The target is VgrG, a type VI secretion system protein from Enterobacterales, possibly a single domain of it: MGITLDTWRAFAPQDLGIEATSATLKSMTKSQAETIYYNHYWNPKGFCKLESTKIALMIYDWTITSGLAIKQIRKCLHNEYDSKLSVSNKMDDNMIHCINNIDVQELLLNRIAEIRNEYYRSLTVTNGKPNAQVKFLKGWLNRVDDCLQVVL

The starting design is a 63-residue minibinder: MRRRRGSSGDLEEDFERFLRLLAEGNREAYEESLRDFAASATTREERFLAALFAYWYLRFFAR

Here is the predicted structure of the unmutated complex.
């Protein structure tokens, strides 16, 4: 997953001291991407506060491609783990505290992976029929499994 | 337990090592290094780097 031109224009000058153009985006180094990811996604979104690195990776990886990832996870915590979390799409300190205090972190990880898979399957159906996105489903499900299987 | 090279708190050296392993395309060595780094990660910065190195693994070596 790369960084969009809009994101590059917002952050490259202030974080890296370079001009934000399509050319400089194409030449972006991994170190430059790391700086932007840490400064604007990882640290201020609270991922550094999650105790399970695998849960942090699973949620982070999902948020890169879906604007509703946090909301889906908060609903799961509310409905299945009896959290008192409000409806929100923000990973705040209350959500982080909730996640860190769930006893069996591996079961939570697997459940988050399941709801991520369910979300992807839901994108491939319109009015009860497969839509054009079904061709991407295998790749989406493989990515979730990759997050589960990575050595952390 | 194998000892790491002598500068165990030097995160810049770890960062460069993972970049070198990525460039070499050695999936198995990258995975082994990632396992060892993640197992010893205790600070927020170390946990972030473990997650970043895992993200790079998924981007460049995953199926």
């Amino acid at each position: 997953m790369g960084i969009t031109l809009d994101t590059w224009r917002a952050f490259a000058p202030q974080d890296l001291g370079i001009e934000a153009t399509s050319a400089t985006l194409k030449s972006m180094t991994k170190s430059q991407a790391e700086t932007i990811y840490y400064n604007h996604y990882w640290n201020p979104k609270g991922f550094c506060k999650l105790e399970s690195t695998k849960i942090a990776l699973m949620i982070y990886d999902w948020t890169i491609t879906s604007g509703l990832a946090i909301k889906q996870i908060r609903k799961c915590l509310h409905n299945e783990y009896d959290s008192k979390l409000s409806v929100s799409n923000k990973m705040d300190d209350n959500m982080i505290h909730c996640i860190n205090n769930i006893d069996v972190q591996e079961l939570l990880l697997n459940r988050i992976a399941e709801i991520r898979n369910e979300y992807y399957r839901s994108l491939t159906v319109t009015n009860g029929k497969p839509n054009a996105q079904v061709k991407f489903l295998k790749g989406w499900l493989n990515r979730v499994d990759d997050c589960l299987q990575v050595v952390l | 337990m194998r000892r790491r090279r002598g500068s165990s708190g030097d995160l810049e050296e770890d960062f460069e090592r993972f970049l070198r392993l990525l460039a070499e395309g050695n999936r198995e060595a990258y995975e082994e290094s990632l396992r060892d780094f993640a197992a010893s990660a205790t600070t927020r910065e170390e946990r972030f780097l473990a997650a970043l190195f895992a993200y790079w693994y998924l981007r460049f070596f995953a199926r």

The site is largely helical. The binder's third helix sets Phe48 against target Tyr38 and Trp42, and Leu58 against target Arg143, Asp146 and Cys147. Its second helix meets the target's last residues, Val151 and Leu152, and its first touches target Lys30. All structures and effects of edits here are computed, not measured. Each candidate is made from, and compared with, the best binder so far, called the template.

What happens with Ala41 to Ile and Ala51 to Val?

The pair gives a predicted gain and becomes the template. The binder shifts, and position 51 in its third helix leaves target Trp42 for Thr53, Ala56 and Leu57, a mostly nonpolar patch that plausibly suits valine. Binder Ile41, in a loop, only grazes target Thr53, though neither edit is tested alone.

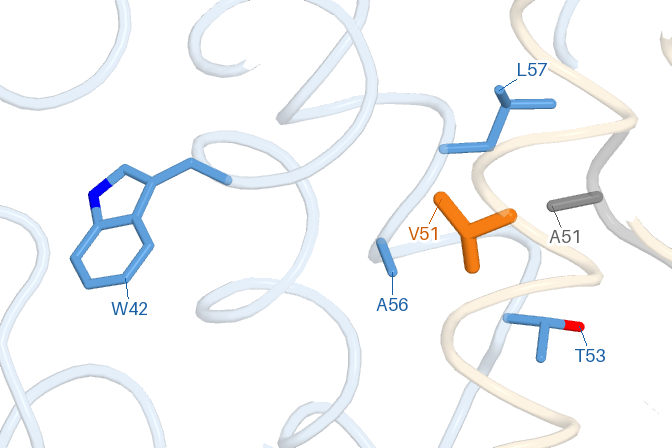
Ala51 to Val, with the old side chain gray, the new one orange, and target Trp42, Thr53, Ala56 and Leu57 blue. Here and below, any dashes link polar atoms that lie close in one sampled model; a bond that most other predictions lack is treated as absent in the text.

How do Arg47 to Trp, Ala54 to Val and Trp56 to Ile fare?

They bring a large predicted loss. In the template, binder Arg47 lies against target Glu51 and Thr53, binder Ala54 meets target Leu57 and Leu152, and binder Trp56 has no steady partner. Crowding is conceivable, but the candidate cannot be placed reliably, so there are no new contacts to explain the result.

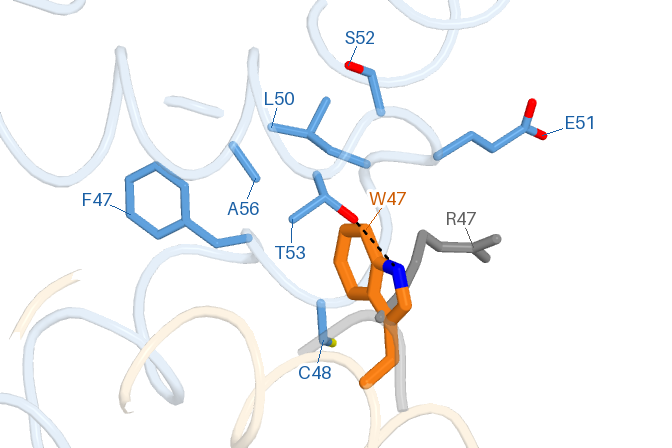
Arg47 to Trp, with target residues including Cys48, Glu51 and Thr53.

What does Arg35 to Glu do?

The predicted effect is about neutral, and the template stays. Either side chain rests on target Val151 from the second helix. Valine has no charge, which may explain its indifference to the reversal.

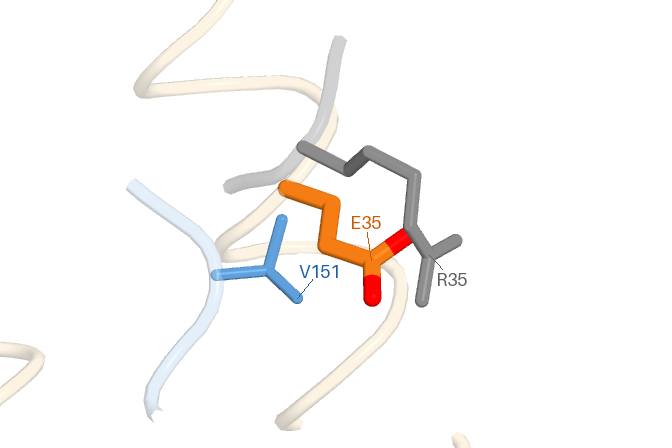
Arg35 to Glu, with target Val151.

And Phe15 to Leu, Arg44 to Pro and Val51 to Ala?

This candidate is computed to be unfavorable. Binder Leu15 finds target Tyr41, but binder position 44 lets go of target Lys49. Binder Ala51 only brushes the target's Thr53 and Leu57 and loses Ala56, suggesting that a methyl group underfills this patch, although the other edits may contribute.

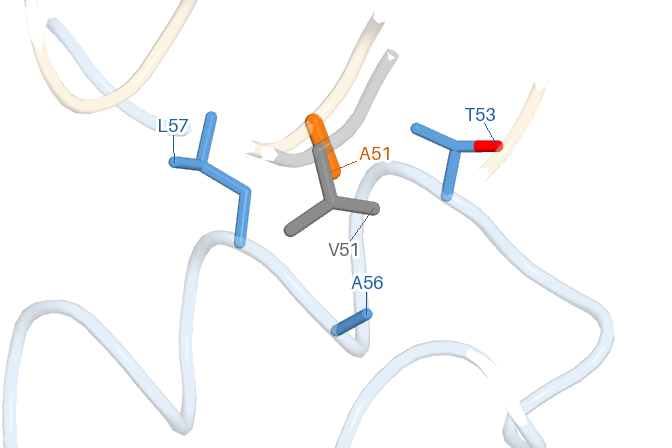
Val51 to Ala, with target Thr53, Ala56 and Leu57.

What comes of Leu19 to Lys with Phe60 to Tyr?

The predicted effect is negative. Lys19, in the binder's first helix, gains hydrogen bonds to the backbone of target Lys26 and Met28, while binder position 60 remains unengaged. The binder moves, parting its Val51 from target Ala56 and its Tyr55 from target Asp61. The new bonds may not repay that lost packing.

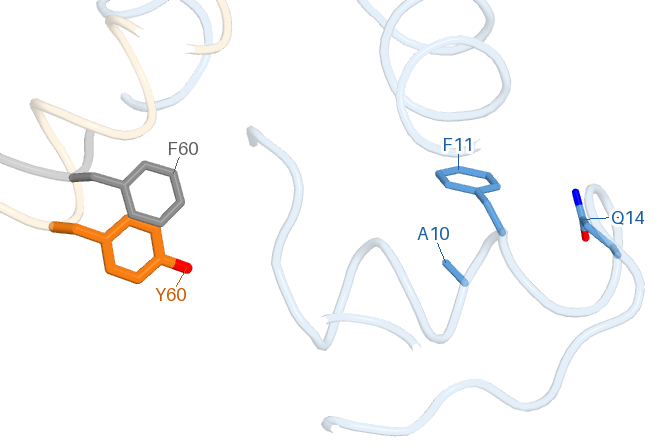
Phe60 to Tyr, with target Ala10, Phe11 and Gln14.

How does the third helix take Ala50 to Trp, Val51 to Met and Tyr57 to Trp?

These edits are predicted to destabilize the complex. Both tryptophans pack against target Val150, and binder Trp50 also covers target Thr53 and Leu152. But in the shifted pose binder Met51 keeps only target Ala56, and binder Ala54 loses target Leu152. The added bulk seems to displace a close fit.

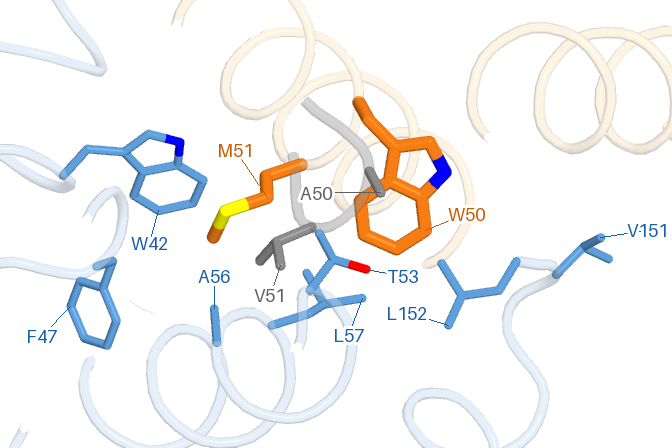
Val51 to Met and Ala50 to Trp, with target residues including Thr53, Ala56, Leu57 and Leu152.

What about Glu12 to Arg, Leu19 to Phe and Arg44 to Pro?

The combination is computed to be favorable and is carried forward. Where binder Leu19 had no lasting contact, Phe19 spreads over target Met1, Lys30, Ala33, Glu34 and Tyr37. As the pose adjusts, binder Phe15 gains target Tyr38, and binder position 44 trades target Lys49 for Cys48. Binder position 12 remains unengaged. Aromatic packing along the first helix is a likely contributor, though no edit is isolated.

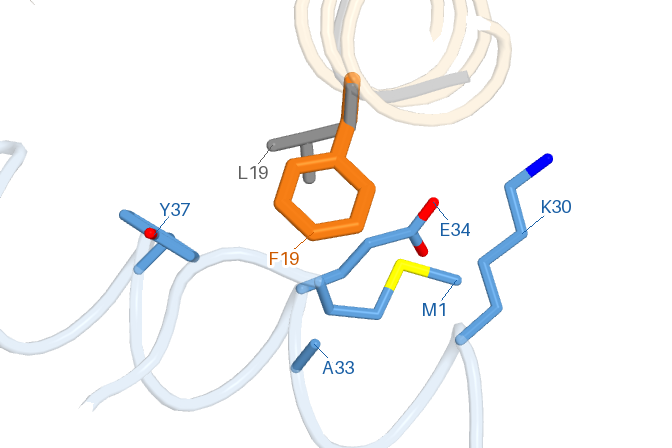
Leu19 to Phe, with the old binder laid onto the new pose, beside target Met1, Lys30, Ala33, Glu34 and Tyr37.

Where do Phe19 to Gly, Arg47 to Met and Phe60 to Val lead?

They lead to a large predicted loss. Binder Gly19 gives up all the ring's contacts, and glycine may also loosen the helix. Binder Met47 still packs, but cannot make arginine's side-chain hydrogen bonds to the backbone of target Cys48 and Leu50. Either loss could matter, whereas binder position 60 has no steady contact before or after.

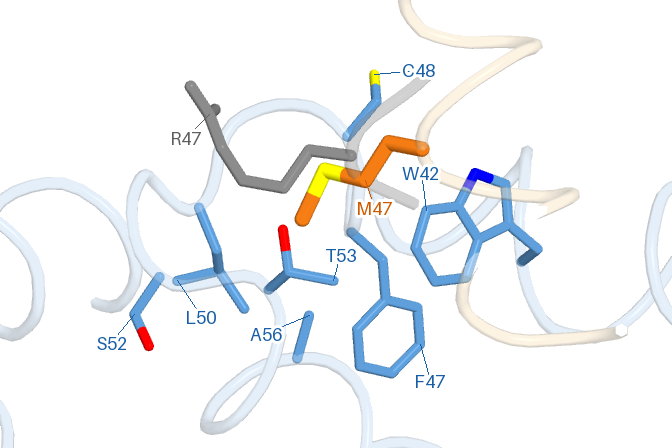
Arg47 to Met, with target residues including Trp42, Cys48, Leu50 and Thr53.

What is the effect of Phe15 to Glu and Leu52 to Arg?

The predicted effect is strongly negative. Binder Phe15 lay against target Glu34, Tyr37 and Tyr38, and glutamate holds none of them, perhaps repelled by that acidic residue. Binder position 52 exchanges packing on target Tyr41 for a salt bridge to target Glu34, which apparently cannot make up for the lost nonpolar contact.

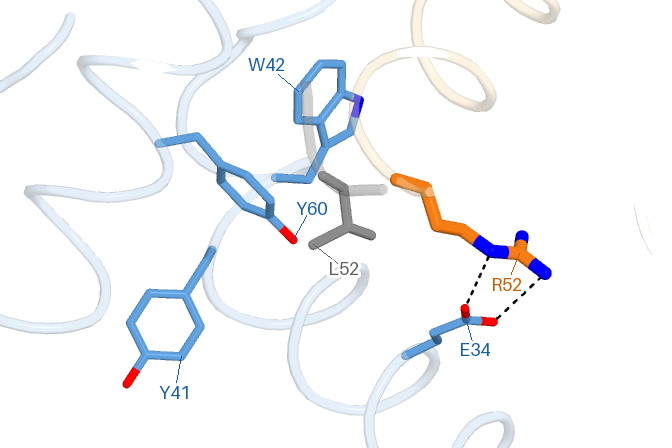
Leu52 to Arg, with target Glu34, Tyr41, Trp42 and Tyr60.

How do Glu16 to Ala, Ala23 to Glu and Arg35 to Glu compare?

They are predicted to stabilize the complex, and all enter the template. Binder Ala16 removes a negative charge beside target Glu34, and binder Glu23 makes a new contact with target Lys30. Binder Glu35 stays on target Val151 and was neutral alone, so better charge matching along the first helix is a reasonable inference.

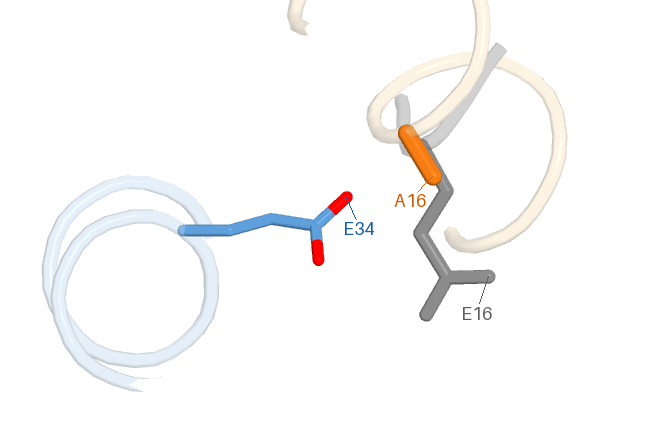
Glu16 to Ala, with target Glu34.

What follows from Leu22 to Val?

The prediction hardly moves, and leucine is retained. In the first helix, valine packs against target Met1 where leucine only skimmed it, seemingly too small a difference to matter.

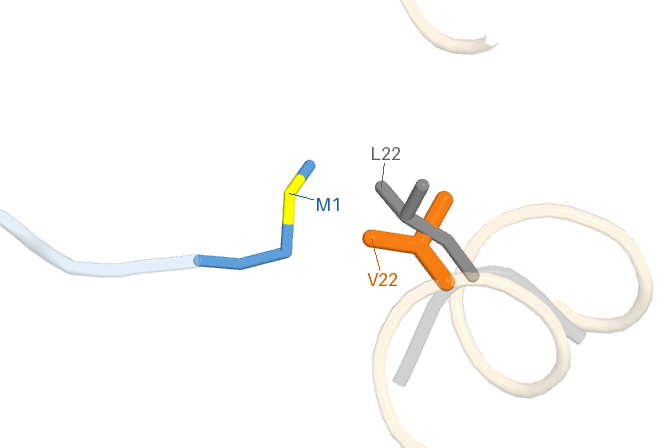
Leu22 to Val, with target Met1.

And from Phe15 to Thr?

This single edit is computed to be highly unfavorable. Contact with target Glu34, Tyr37 and Tyr38 disappears. Short, polar threonine presumably cannot span the two tyrosines as a phenyl ring does, and here no other edit shares the responsibility.

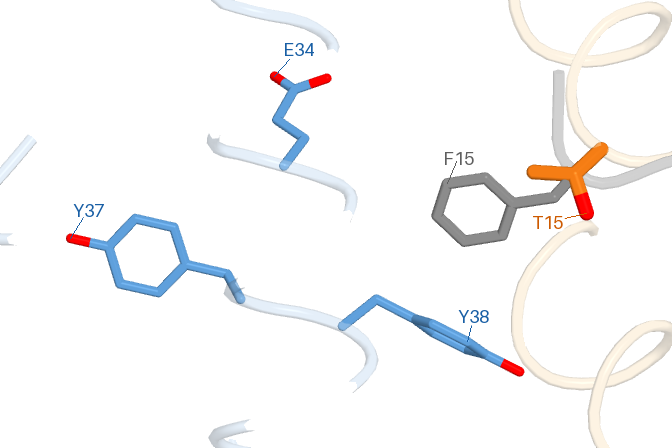
Phe15 to Thr, with target Glu34, Tyr37 and Tyr38.

What do Ala16 to Glu, Phe19 to Leu and Thr42 to Ser add up to?

There is no clear predicted gain or loss, so the template stands. Binder Leu19 loses target Glu34 but keeps Met1 and Tyr37, suggesting that another sizable nonpolar group can serve. Binder Glu16 again puts like charges together, yet also packs on target Glu34, so that repulsion may cost little. Binder loop position 42 stays out of contact.

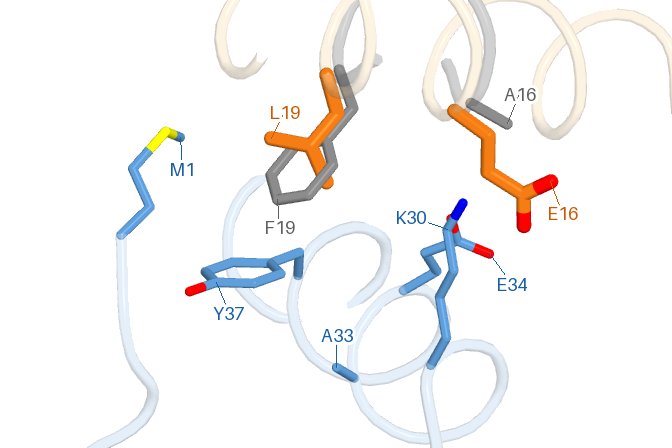
Phe19 to Leu and Ala16 to Glu, with target Met1, Lys30, Ala33, Glu34 and Tyr37.

How does a candidate with Ser7 to Arg, Phe15 to Ala and Leu21 to Ala do?

It is predicted to destabilize the complex greatly. Binder positions 7 and 21 have no steady target partner in either form. Binder Ala15, like threonine, loses target Glu34, Tyr37 and Tyr38, and nearby binder Arg12 loses its hydrogen bond to target Thr35 and its packing on target Tyr38. The missing ring is the likeliest cause.

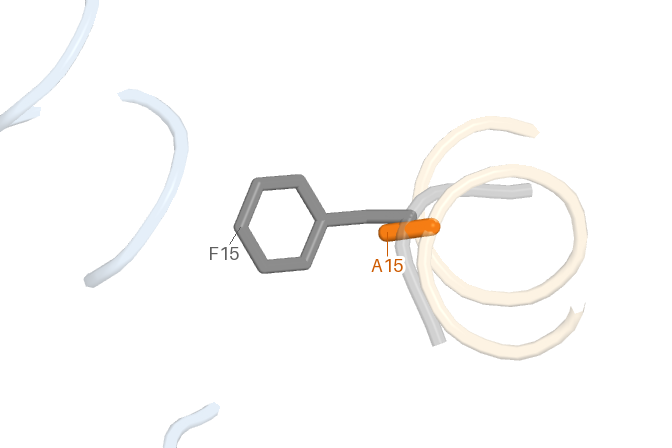
Phe15 to Ala, with the old binder laid onto the new pose and no target residue near enough to draw.

What does Leu49 to Ala do?

The predicted effect is positive, and this candidate becomes the template. Both side chains touch target Trp42 from the third helix. Elsewhere, binder Glu23 gains target Met1, while binder Arg12 and Phe15 lose target Thr35 and Glu34, respectively. These contacts do not readily explain the gain.

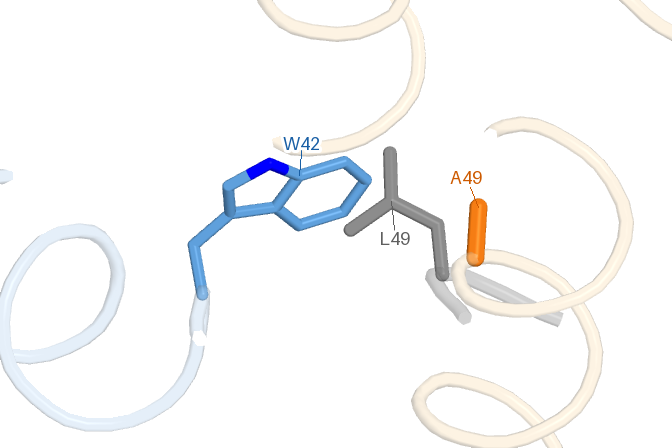
Leu49 to Ala, with target Trp42.

What about Leu11 to Ile, Phe19 to Asn and Glu45 to Gly?

A large predicted loss results. Binder position 11 releases target Trp42, and binder Asn19 abandons target Met1, Ala33, Glu34 and Tyr37. Binder position 45 is marginal in both forms. A small amide probably suits the methionine and tyrosine surface poorly, though the edits cannot be separated.

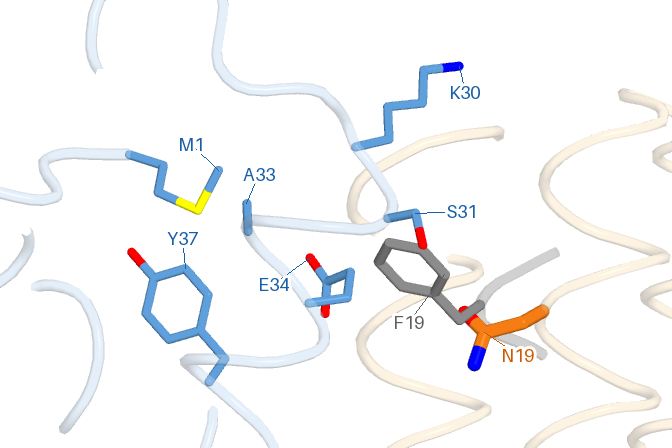
Phe19 to Asn, with target residues including Met1, Ala33, Glu34 and Tyr37.

How does Arg59 to Ala fare?

It is computed to be unfavorable. Arginine reaches from the third helix to hydrogen-bond with target Tyr41, whereas alanine merely grazes target Arg143. Losing that bond probably explains the result, even though binder Arg12 regains its bond to target Thr35.

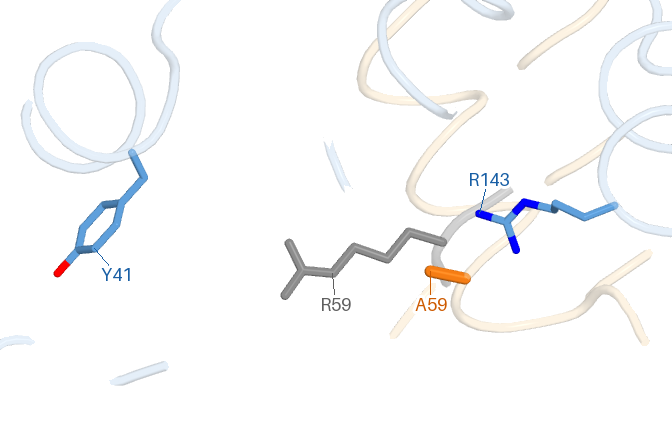
Arg59 to Ala, with target Tyr41 and Arg143.

What comes of Ala49 to Gly?

The computed outcome is essentially unchanged, and alanine stays. Contact with target Trp42 fades, while binder Arg63 gains packing on target Asn142 and a salt bridge to target Asp146, possibly offsetting it.

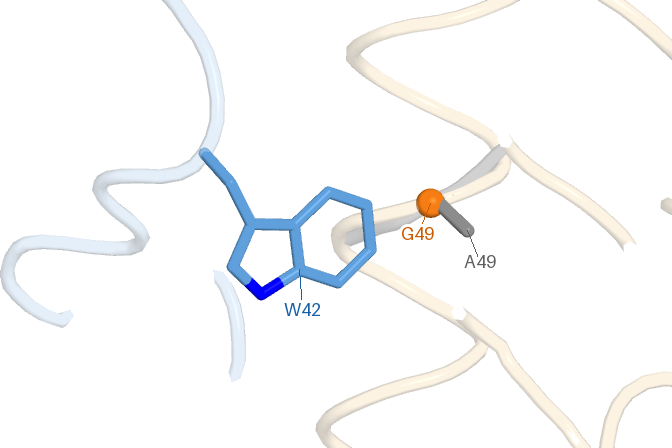
Ala49 to Gly, with target Trp42.

The best design overall is the template that took on Leu49 to Ala, a large predicted gain over the start with a confidently modelled interface. It also carries Glu12 to Arg, Glu16 to Ala, Leu19 to Phe, Ala23 to Glu, Arg35 to Glu, Ala41 to Ile, Arg44 to Pro and Ala51 to Val.

Its sequence is: MRRRRGSSGDLREDFARFFRLLEEGNREAYEESLEDFAASITTPEERFAAVLFAYWYLRFFAR

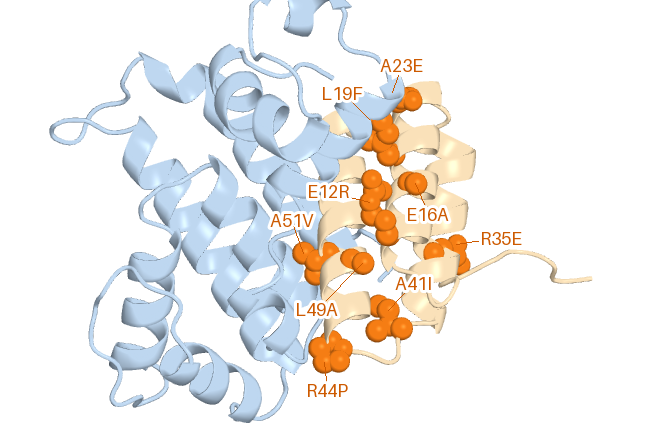
The final complex, with the target pale blue, the binder pale orange and side chains that differ from the start as orange spheres.

So what does this target want from a binder?

The predictions favor large nonpolar side chains on the first helix. Binder Phe15, against target Tyr37 and Tyr38, has the clearest support. Binder position 19 suits phenylalanine, or possibly leucine, against target Met1 and Tyr37.

On the third helix, they favor a compact valine at 51 against target Ala56 and Leu57, and alanine or glycine over leucine at 49. They also favor hydrogen bond donors: binder Arg59 for target Tyr41 and, less certainly, binder Arg47 for the backbone of target Cys48 and Leu50. Binder Phe48, Tyr55 and Leu58 pack broadly in the model but are never varied, while positions 22 and 35 tolerate the alternatives tried.

The predictions argue against small or polar residues at binder positions 15 and 19, added bulk around 50, 51 and 54, and new polar contacts that come at the expense of nonpolar packing.